User: A phenylalanine sits on a loop of LolA, a bacterial cell envelope protein, beside strands that mix hydrophobic and charged side chains. How does a nanobody fare against this site?

The LolA target: MKHLYILLLSFSLSFASFDKIDSFDASFTQSVTDDKGKTLTYKGHISASKPQNALWSYKEPIQKDVFINSHQVIIVEPEIEQVIIRSIGSSLDFFNMIKNAKEIKKGTYEANFENKIFTITTSEEIIESISYIDEFENRVKIVFESQVQNKDINQEIFIPKYPLDFDIIRD

The starting nanobody: EVQLVESGGGLVQAGGSLGLSCSASGLTFSNHEMGWYRQAPGKQREFVARISSRGRTVYADTVKGRFTISRDNAKNTVYLQMNSLKPEDTAVYYCSSYSGRYPNYWGQGTLVTVSS

Backbone model:
Amino acid sequence: MKHLYILLLSFSLSFASFDKIDSFDASFTQSVTDDKGKTLTYKGHISASKPQNALWSYKEPIQKDVFINSHQVIIVEPEIEQVIIRSIGSSLDFFNMIKNAKEIKKGTYEANFENKIFTITTSEEIIESISYIDEFENRVKIVFESQVQNKDINQEIFIPKYPLDFDIIRD
Amino acid sequence: EVQLVESGGGLVQAGGSLGLSCSASGLTFSNHEMGWYRQAPGKQREFVARISSRGRTVYADTVKGRFTISRDNAKNTVYLQMNSLKPEDTAVYYCSSYSGRYPNYWGQGTLVTVSS
């Protein structure tokens, strides 16, 4: 028991891996800074569950729900009664941002997915932030609060629901 | 290259009106949600108005009833008509275009100054 405990602690310290995160639930603050240095800040909530389900619920300044799965991204914008359905390849799910992350210094990791580099900061296995440069050269930083890892998440939250009279736009 | 170019900013007295326009190029305009944001000195950029590709509109509470967003897809142009202007409407106004979770393209901004 003592050797197993020491091994688990050493494994946690010497090989930090986000592979043990099967679900992720947190509030977020997202800053998006364009190439002219102009920044817009968004607040919301993320729920994510393996294998590849994520819901980014934006609350401020604009309400929208972004559903991501292995096949598509669905963006529901209730205030303008619009749904955008987009094929995968233009969006990232949460788990791809942290997959195969490599510690580059204490509490800082880098991950690479589809030619994007994600910088992840941590404190005691809590993911504090994820940052990257998107395909439009915006600097994106996402800071998490009130994080809960590996709780049971009702999978029905990942199913988009919206009134039938919403305008549907396929990209 | 996507370009958004705002025009129409200037100095106006409180209670007055001003119309802004934003010309877009390098994108399929009829498929894009368009928006207006503003940034006052020392403040964060804030939402003003947005318009869906099919013409549905949303406004910030602070401008609702005074501002009107519209679009002309044939001219690749989005407009912001600002009426009953107040000194607190003083800001640089930015046109934006959406293709994802957040605005992806921005114009250079146009300054609106409302004198009391």
């Amino acid at each position: 028991m003592k050797h197993l405990y020491i091994l688990l602690l050493s494994f946690s310290l010497s090989f930090a891996s986000f592979d043990k995160i099967d679900s992720f639930d947190a509030s977020f603050t997202q800053s998006v800074t364009d190439d002219k240095g102009k920044t817009l800040t968004y607040k919301g909530h993320i729920s994510a569950s393996k294998p590849q389900n994520a819901l980014w619920s934006y609350k401020e300044p604009i309400q929208k729900d972004v559903f991501i799965n292995s096949h598509q991204v669905i963006i529901v914008e209730p205030e303008i009664e619009q749904v955008i359905i987009r094929s995968i390849g233009s969006s990232l799910d949460f788990f791809n941002m942290i997959k195969n992350a490599k510690e580059i210094k204490k509490g800082t990791y880098e991950a690479n997915f589809e030619n994007k580099i994600f910088t992840i900061t941590t404190s005691e296995e809590i993911i504090e932030s994820i940052s990257y440069i998107d395909e439009f050269e915006n600097r994106v930083k996402i800071v998490f609060e009130s994080q809960v890892q590996n709780k049971d998440i009702n999978q029905e939250i990942f199913i988009p629901k919206y009134p039938l009279d919403f305008d549907i736009i396929r990209d | 290259e996507v370009q958004l170019v705002e025009s129409g900013g200037g100095l106006v007295q409180a209670g007055g009106s001003l119309g802004l326009s934003c010309s877009a190029s390098g994108l399929t305009f009829s498929n894009h949600e368009m928006g207006w944001y503003r940034q006052a000195p020392g403040k964060q950029r804030e939402f003003v108005a947005r318009i869906s590709s099919r013409g549905r509109t949303v406004y910030a509470d602070t401008v609702k009833g005074r501002f009107t967003i519209s679009r002309d897809n044939a001219k690749n142009t989005v407009y912001l008509q600002m009426n009953s202007l107040k000194p607190e409407d003083t800001a640089v106004y930015y046109c934006s275009s959406y293709s994802g979770r957040y605005p992806n393209y921005w114009g250079q901004g146009t300054l609106v100054t409302v004198s009391s």

Expert: That residue is the target's Phe136. Every structure and binding effect here is computed, not measured. Numbering runs sequentially along each chain, with no antibody scheme. Each round edits the parent, meaning the best nanobody so far.

User: Round one is E33D/S53R, in CDR1 and CDR2. The starting design has no reliable pose, so neither old residue has known contacts. Is binding better afterwards, or not?

Expert: Far better, by prediction, and this becomes the parent. Binder Asp33 hydrogen-bonds to target Gln82, despite lying near the like-charged Glu77, while binder Arg53 rests against target Ile169. Arginine's reach may help anchor the loop, but the credit belongs to the pair.

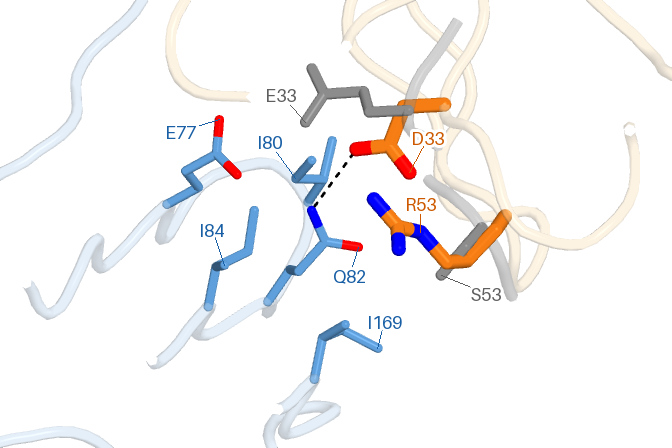
E33D/S53R near target Glu77, Gln82 and Ile169, with old side chains gray, new ones orange and target residues blue. Each close-up shows one of several predicted models, with close polar atoms joined by dashes; the description keeps to bonds found in a majority of the models.

User: Next is R54N/Y102V. Arg54, in CDR2, forms a salt bridge with target Asp167. Tyr102, in CDR3, touches target Val32 and Tyr42 and hydrogen-bonds to Asp134. How would you characterise the impact on the bound state?

Expert: It is greatly destabilised in the model, so the parent stays. Asn54 only grazes Asp167, Val102 finds no lasting partner, and the pose shifts, pulling framework Phe47 off target Ile62. Losing a charge pair and a ring together probably explains it.

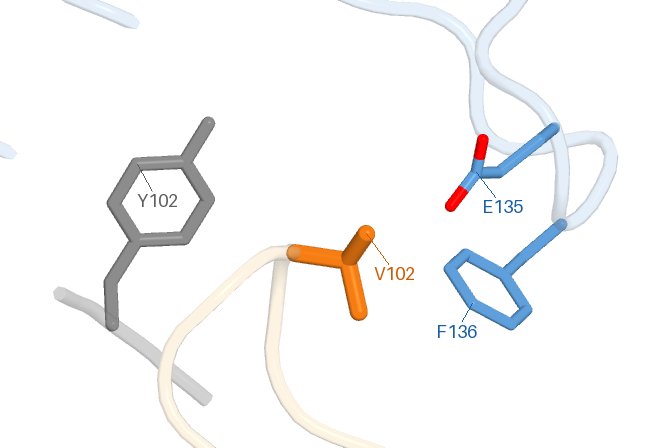
Y102V near target Glu135 and Phe136, with the old binder laid onto the new pose.

User: Can R54L alone, replacing that same partner of Asp167, out-bind the parent?

Expert: No, it is predicted to fall far short. Leucine still lies against Asp167 but cannot form the salt bridge, and binder Val58 loses target Ile62. This suggests that the acid needs a charge partner and that bulk is no substitute.

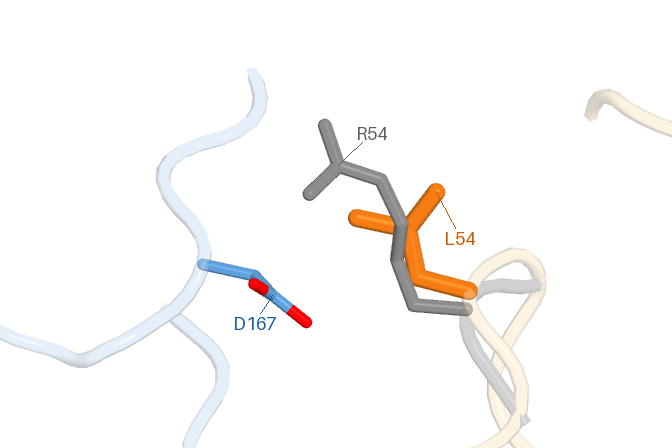
R54L beside target Asp167.

User: Arg101, in CDR3, touches target Val66 and Leu92, and its backbone hydrogen-bonds to target Lys64. Claim: R101L binds better than the parent. Agree or disagree?

Expert: Agree, the computed binding improves, and the edit is carried forward. Leucine keeps those contacts and adds target Ile75. A neutral side chain probably suits this largely hydrophobic patch better than a positive one next to Lys64.

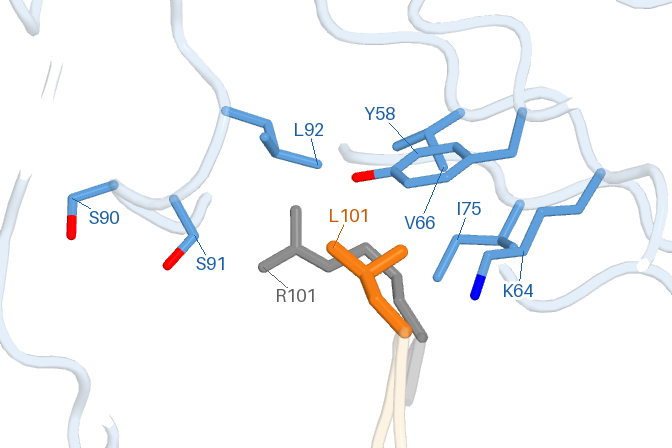
R101L among target Lys64, Val66, Ile75 and Leu92.

User: Ser99, also in CDR3, rests on target Phe136. Is S99K a tighter or a looser binder than the parent?

Expert: Neither; predicted affinity is about the same, and the serine stays. Lys99 gives up Phe136 and makes a backbone hydrogen bond to target Arg86, perhaps an even trade.

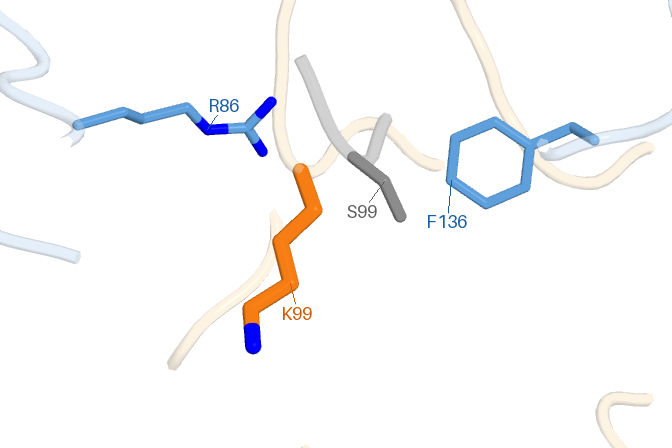
S99K with target Arg86 and Phe136.

User: Now R53H/R56I/G100P/Y102E. In this parent, Arg53 touches target Ile169 and pairs with Asp171. Arg56 lies on target Ile80 and pairs with Glu81 and Asp167. Gly100 brushes target Arg86, and Tyr102 meets Val32, Tyr42 and Asp134. Is binding better, or not?

Expert: Not; the prediction is far worse, with no dependable pose. Removing two arginines from an acidic surface, stiffening CDR3 with proline and placing an acid near Asp134 could all contribute.

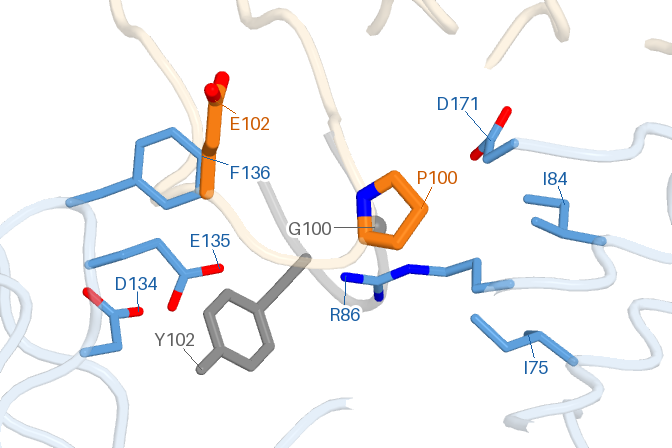
Y102E and G100P laid onto the parent's pose, near target Arg86, Asp134 and Phe136.

User: Asn104, in CDR3, leans on target Phe136. What does N104A do to the bound state?

Expert: The modelled bound state is essentially unaltered, so the parent stands. Alanine still touches Phe136, which suggests the amide adds little.

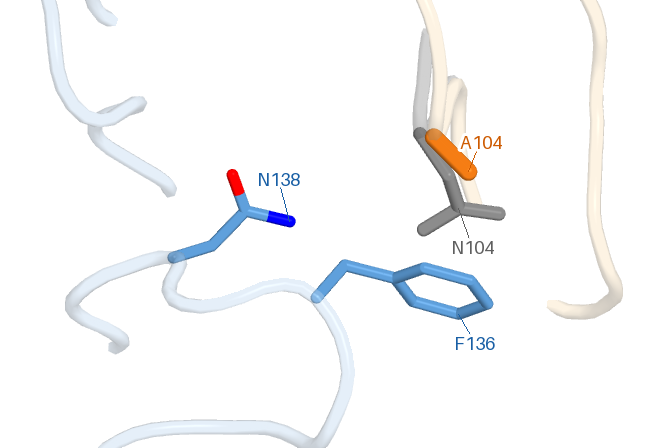
N104A beside target Phe136 and Asn138.

User: Take D33T/R53S/R54K/L101R. Asp33 bonds to target Gln82, the arginines pair with Asp171 and Asp167, and Leu101 sits among Val66, Ile75 and Leu92. Can this variant out-bind the parent?

Expert: No, it falls well short in the prediction. Thr33 keeps the Gln82 bond, but Ser53 hardly reaches the target, and Lys54 touches Asp167 without a salt bridge. Arg101 gains target Tyr58 and a hydrogen bond to Tyr132 while losing Ile75 and Leu92. The lost bridges and the reversal of R101L are likely contributors.

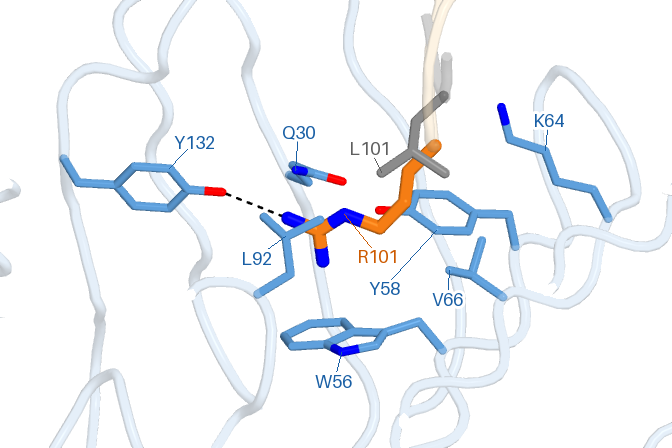
L101R among target Tyr58, Lys64, Val66 and Tyr132.

User: Claim: N104Y, which puts a ring where asparagine touches target Phe136, beats the parent. Agree or disagree?

Expert: Disagree; they are predicted to be about equal, and the edit is not kept. Tyr104 contacts Phe136, while binder Ser99 loses it. Since alanine also ties, position 104 seems fairly indifferent to size.

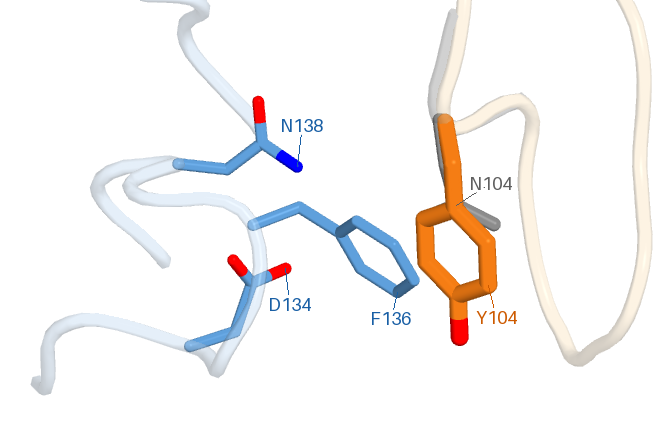
N104Y near target Asp134, Phe136 and Asn138.

User: What about D33N/R56S/V58L/S99A? Asp33 bonds to target Gln82, Arg56 pairs with Glu81 and Asp167, Val58 touches Glu79 and Ile80, and Ser99 touches Phe136. Tighter or looser than the parent?

Expert: Looser, by computation. Asn33 retains Gln82, Leu58 trades Ile80 for Ile62, and Ala99 merely skims target Ile84. Ser56 keeps Ile80 but neither salt bridge. Binder Arg53 picks up Asp167, and Arg54 bonds to the backbone of target Asp165. The abandoned Glu81 is one plausible cost, though no edit is isolated.

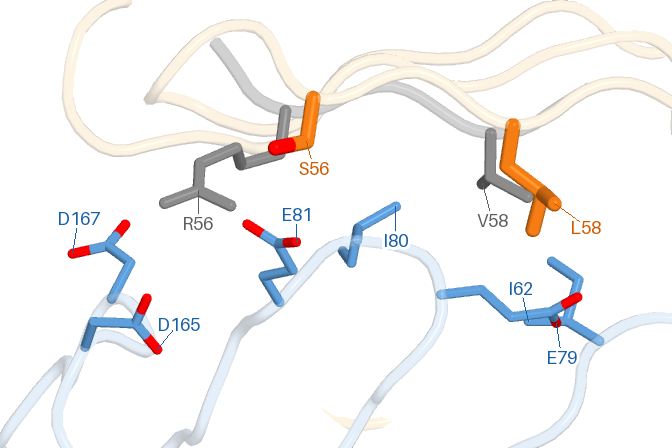
R56S and V58L near target Ile62, Glu79, Ile80 and Glu81.

User: Then R53H/L101R/P103G/Y105I. Arg53 meets target Ile169 and Asp171, Leu101 occupies the Val66 patch, Pro103 rests on Leu40, and Tyr105 on Phe136. Does binding improve, or not?

Expert: It is predicted to be much worse, and the nanobody no longer settles into a trustworthy pose. Histidine is shorter than arginine and mostly neutral, glycine may loosen CDR3, and R101L is undone, so the blame cannot be assigned.

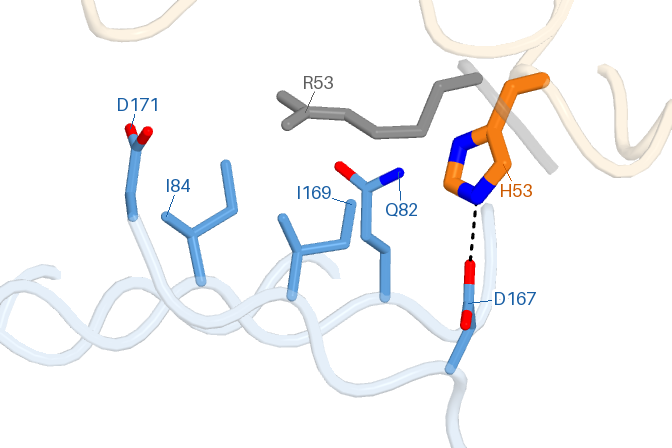
R53H near target Asp167, Ile169 and Asp171.

User: Consider D33W/L101V/Y102N/Y105N. The old residues contact, in order, target Gln82, the Val66 patch, Val32 with Tyr42 and Asp134, and Phe136. What is the impact on the bound state?

Expert: It is strongly destabilised in the model. Trp33 lies against Gln82 and Ile84 without the hydrogen bond, while Val101 keeps its patch and adds target Tyr58. Asn102 holds only Tyr42, and Asn105 has no stable partner. With binder Ser99 also leaving Phe136, CDR3 plausibly suffers from losing two rings.

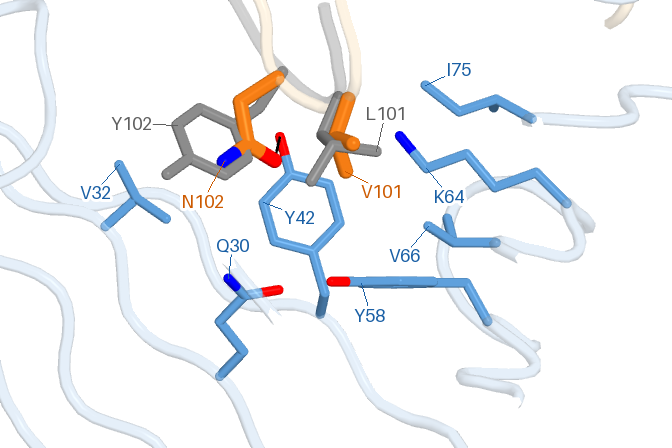
L101V and Y102N among target Val32, Tyr42, Tyr58 and Val66.

User: Leu101 touches target Val66, Ile75 and Leu92 and bonds to Lys64 through its backbone. Can L101Q out-bind the parent?

Expert: No, the prediction is a tie, and leucine stays. Gln101 lies against Lys64 and Ile75, without the backbone bond. So this position need not be strictly hydrophobic. Leucine and glutamine are both uncharged and both reach Ile75, which may be their advantage over arginine.

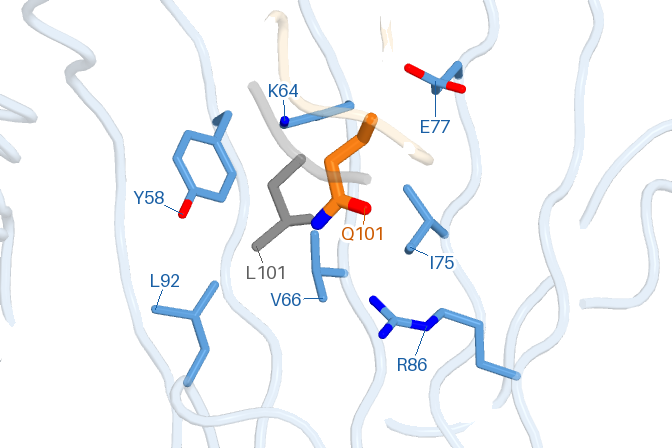
L101Q among target Lys64, Val66, Ile75 and Leu92.

User: Tyr102 contacts target Val32 and Tyr42 and hydrogen-bonds to Asp134. Claim: Y102V alone improves on the parent. Agree or disagree?

Expert: Disagree; it is expected to bind worse. Valine keeps Val32 and Tyr42 but lacks the hydrogen bond, and binder Ser99 moves from target Phe136 to Arg86. A small branched side chain probably fills the space less well than a ring, although the hydroxyl is lost at the same time.

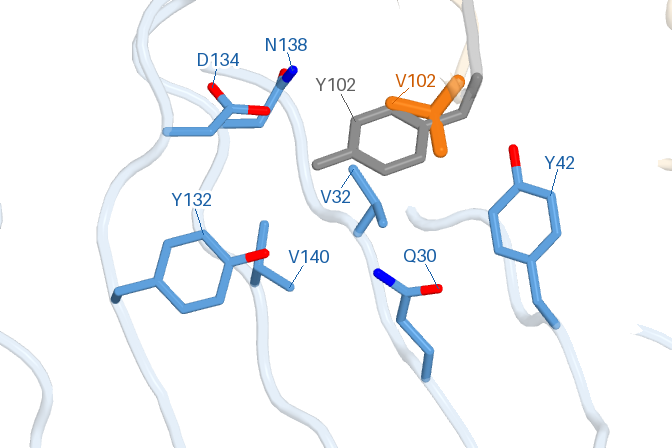
Y102V near target Val32, Tyr42 and Asp134.

User: Next, R50Q/R54Y/V58H/N104F. Arg50, in CDR2, pairs with target Glu77, and Arg54 with Asp167. Val58 touches Glu79 and Ile80, and Asn104 touches Phe136. Is the variant tighter or looser?

Expert: Far looser by prediction, with no credible pose. Two salt bridges go at once, and R54L already suggests that losing the one at 54 is costly. The other edits cannot be judged individually.

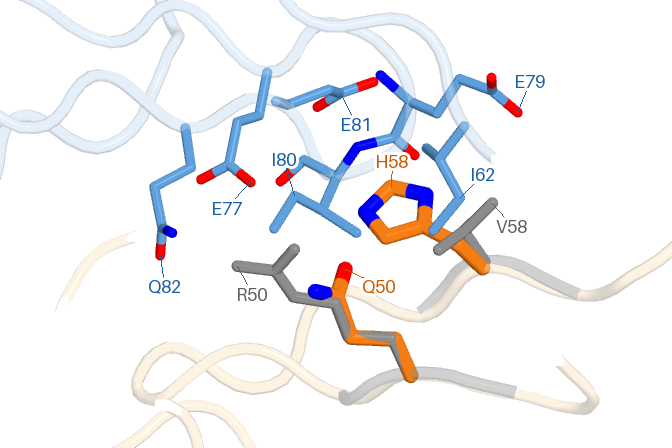
V58H and R50Q laid onto the parent's pose, near target Ile62, Glu77, Glu79 and Ile80.

User: In N31T/S99K/G100F/N104G, CDR1's Asn31 has no regular target contact, Ser99 and Asn104 touch target Phe136, and Gly100 brushes Arg86. Is binding better, or not?

Expert: Not better; it is computed to be about unchanged, so the parent remains. Phe100 spreads across target Val73, Ile75, Ile84, Arg86 and Phe136. Meanwhile Lys99 only skims Phe136, and Thr31 and Gly104 hold nothing. Gains and losses may cancel, but the contacts do not clearly explain the tie.

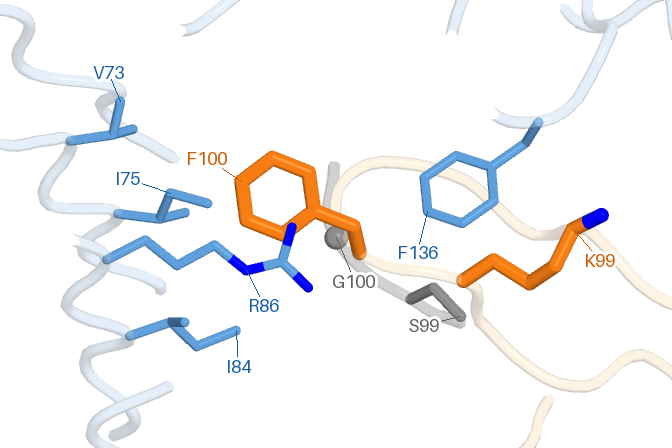
G100F and S99K among target Val73, Ile75, Ile84, Arg86 and Phe136.

User: Now R50K/R56K/Y102F/N104A. Arg50 pairs with target Glu77, and Arg56 with Glu81 and Asp167. Tyr102 meets Val32, Tyr42 and Asp134, and Asn104 touches Phe136. How does the bound state respond?

Expert: It is stabilised in the model, and this becomes the parent. Lys50 keeps the Glu77 bridge and adds target Ile62, though it lies near the like-charged Lys64. Lys56 keeps Ile80 and Glu81 but drops Asp167. Phe102 lies against target Tyr42 and Tyr58, so the Asp134 bond appears dispensable, and Ala104 stays on Phe136. N104A alone is neutral, which points toward the other edits without singling one out.

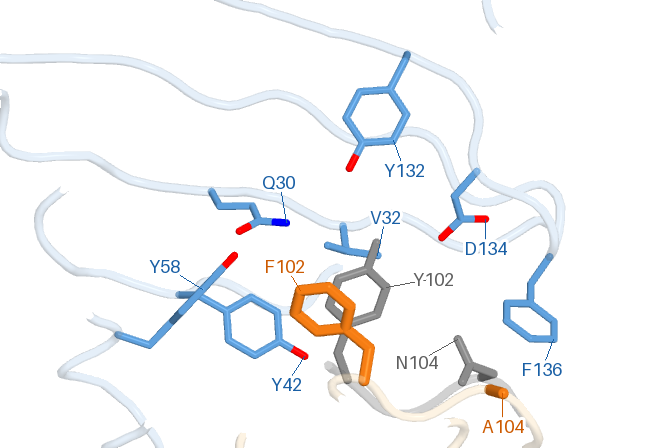
Y102F and N104A near target Tyr42, Tyr58, Asp134 and Phe136.

User: Which design is best overall?

Expert: That one, carrying E33D/R50K/S53R/R56K/R101L/Y102F/N104A. It has a confidently modelled interface and is predicted to bind far better than the start.

Its sequence: EVQLVESGGGLVQAGGSLGLSCSASGLTFSNHDMGWYRQAPGKQREFVAKISRRGKTVYADTVKGRFTISRDNAKNTVYLQMNSLKPEDTAVYYCSSYSGLFPAYWGQGTLVTVSS

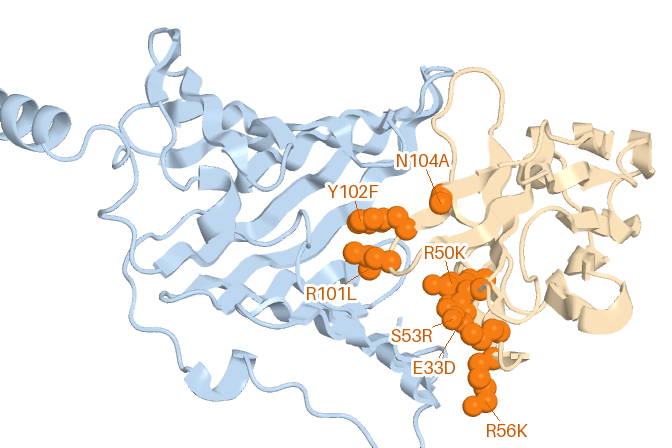
The final complex, with the target pale blue, the binder pale orange and side chains that differ from the start as orange spheres.

User: So what does this target want from a binder?

Expert: The predictions favor a positively charged CDR2 facing the target's acids. Arg54 on Asp167 has the clearest support, while lysines serve at 50 and 56, opposite Glu77 and Glu81. Arg53 on target Ile169 and Asp33 on target Gln82 help as a pair.

In CDR3, they favor an uncharged residue at 101 that reaches target Ile75, and an aromatic ring at 102 against target Tyr42. Positions 99 and 104, beside Phe136, tolerate the single edits tried. The binder's framework also takes part, with Tyr37, Arg45 and Trp106 around target Leu40, and Phe47 on target Pro61 and Ile62.

The things to avoid are stripping positive charge from CDR2, especially at 54, restoring arginine at 101, and replacing the ring at 102 with a small side chain.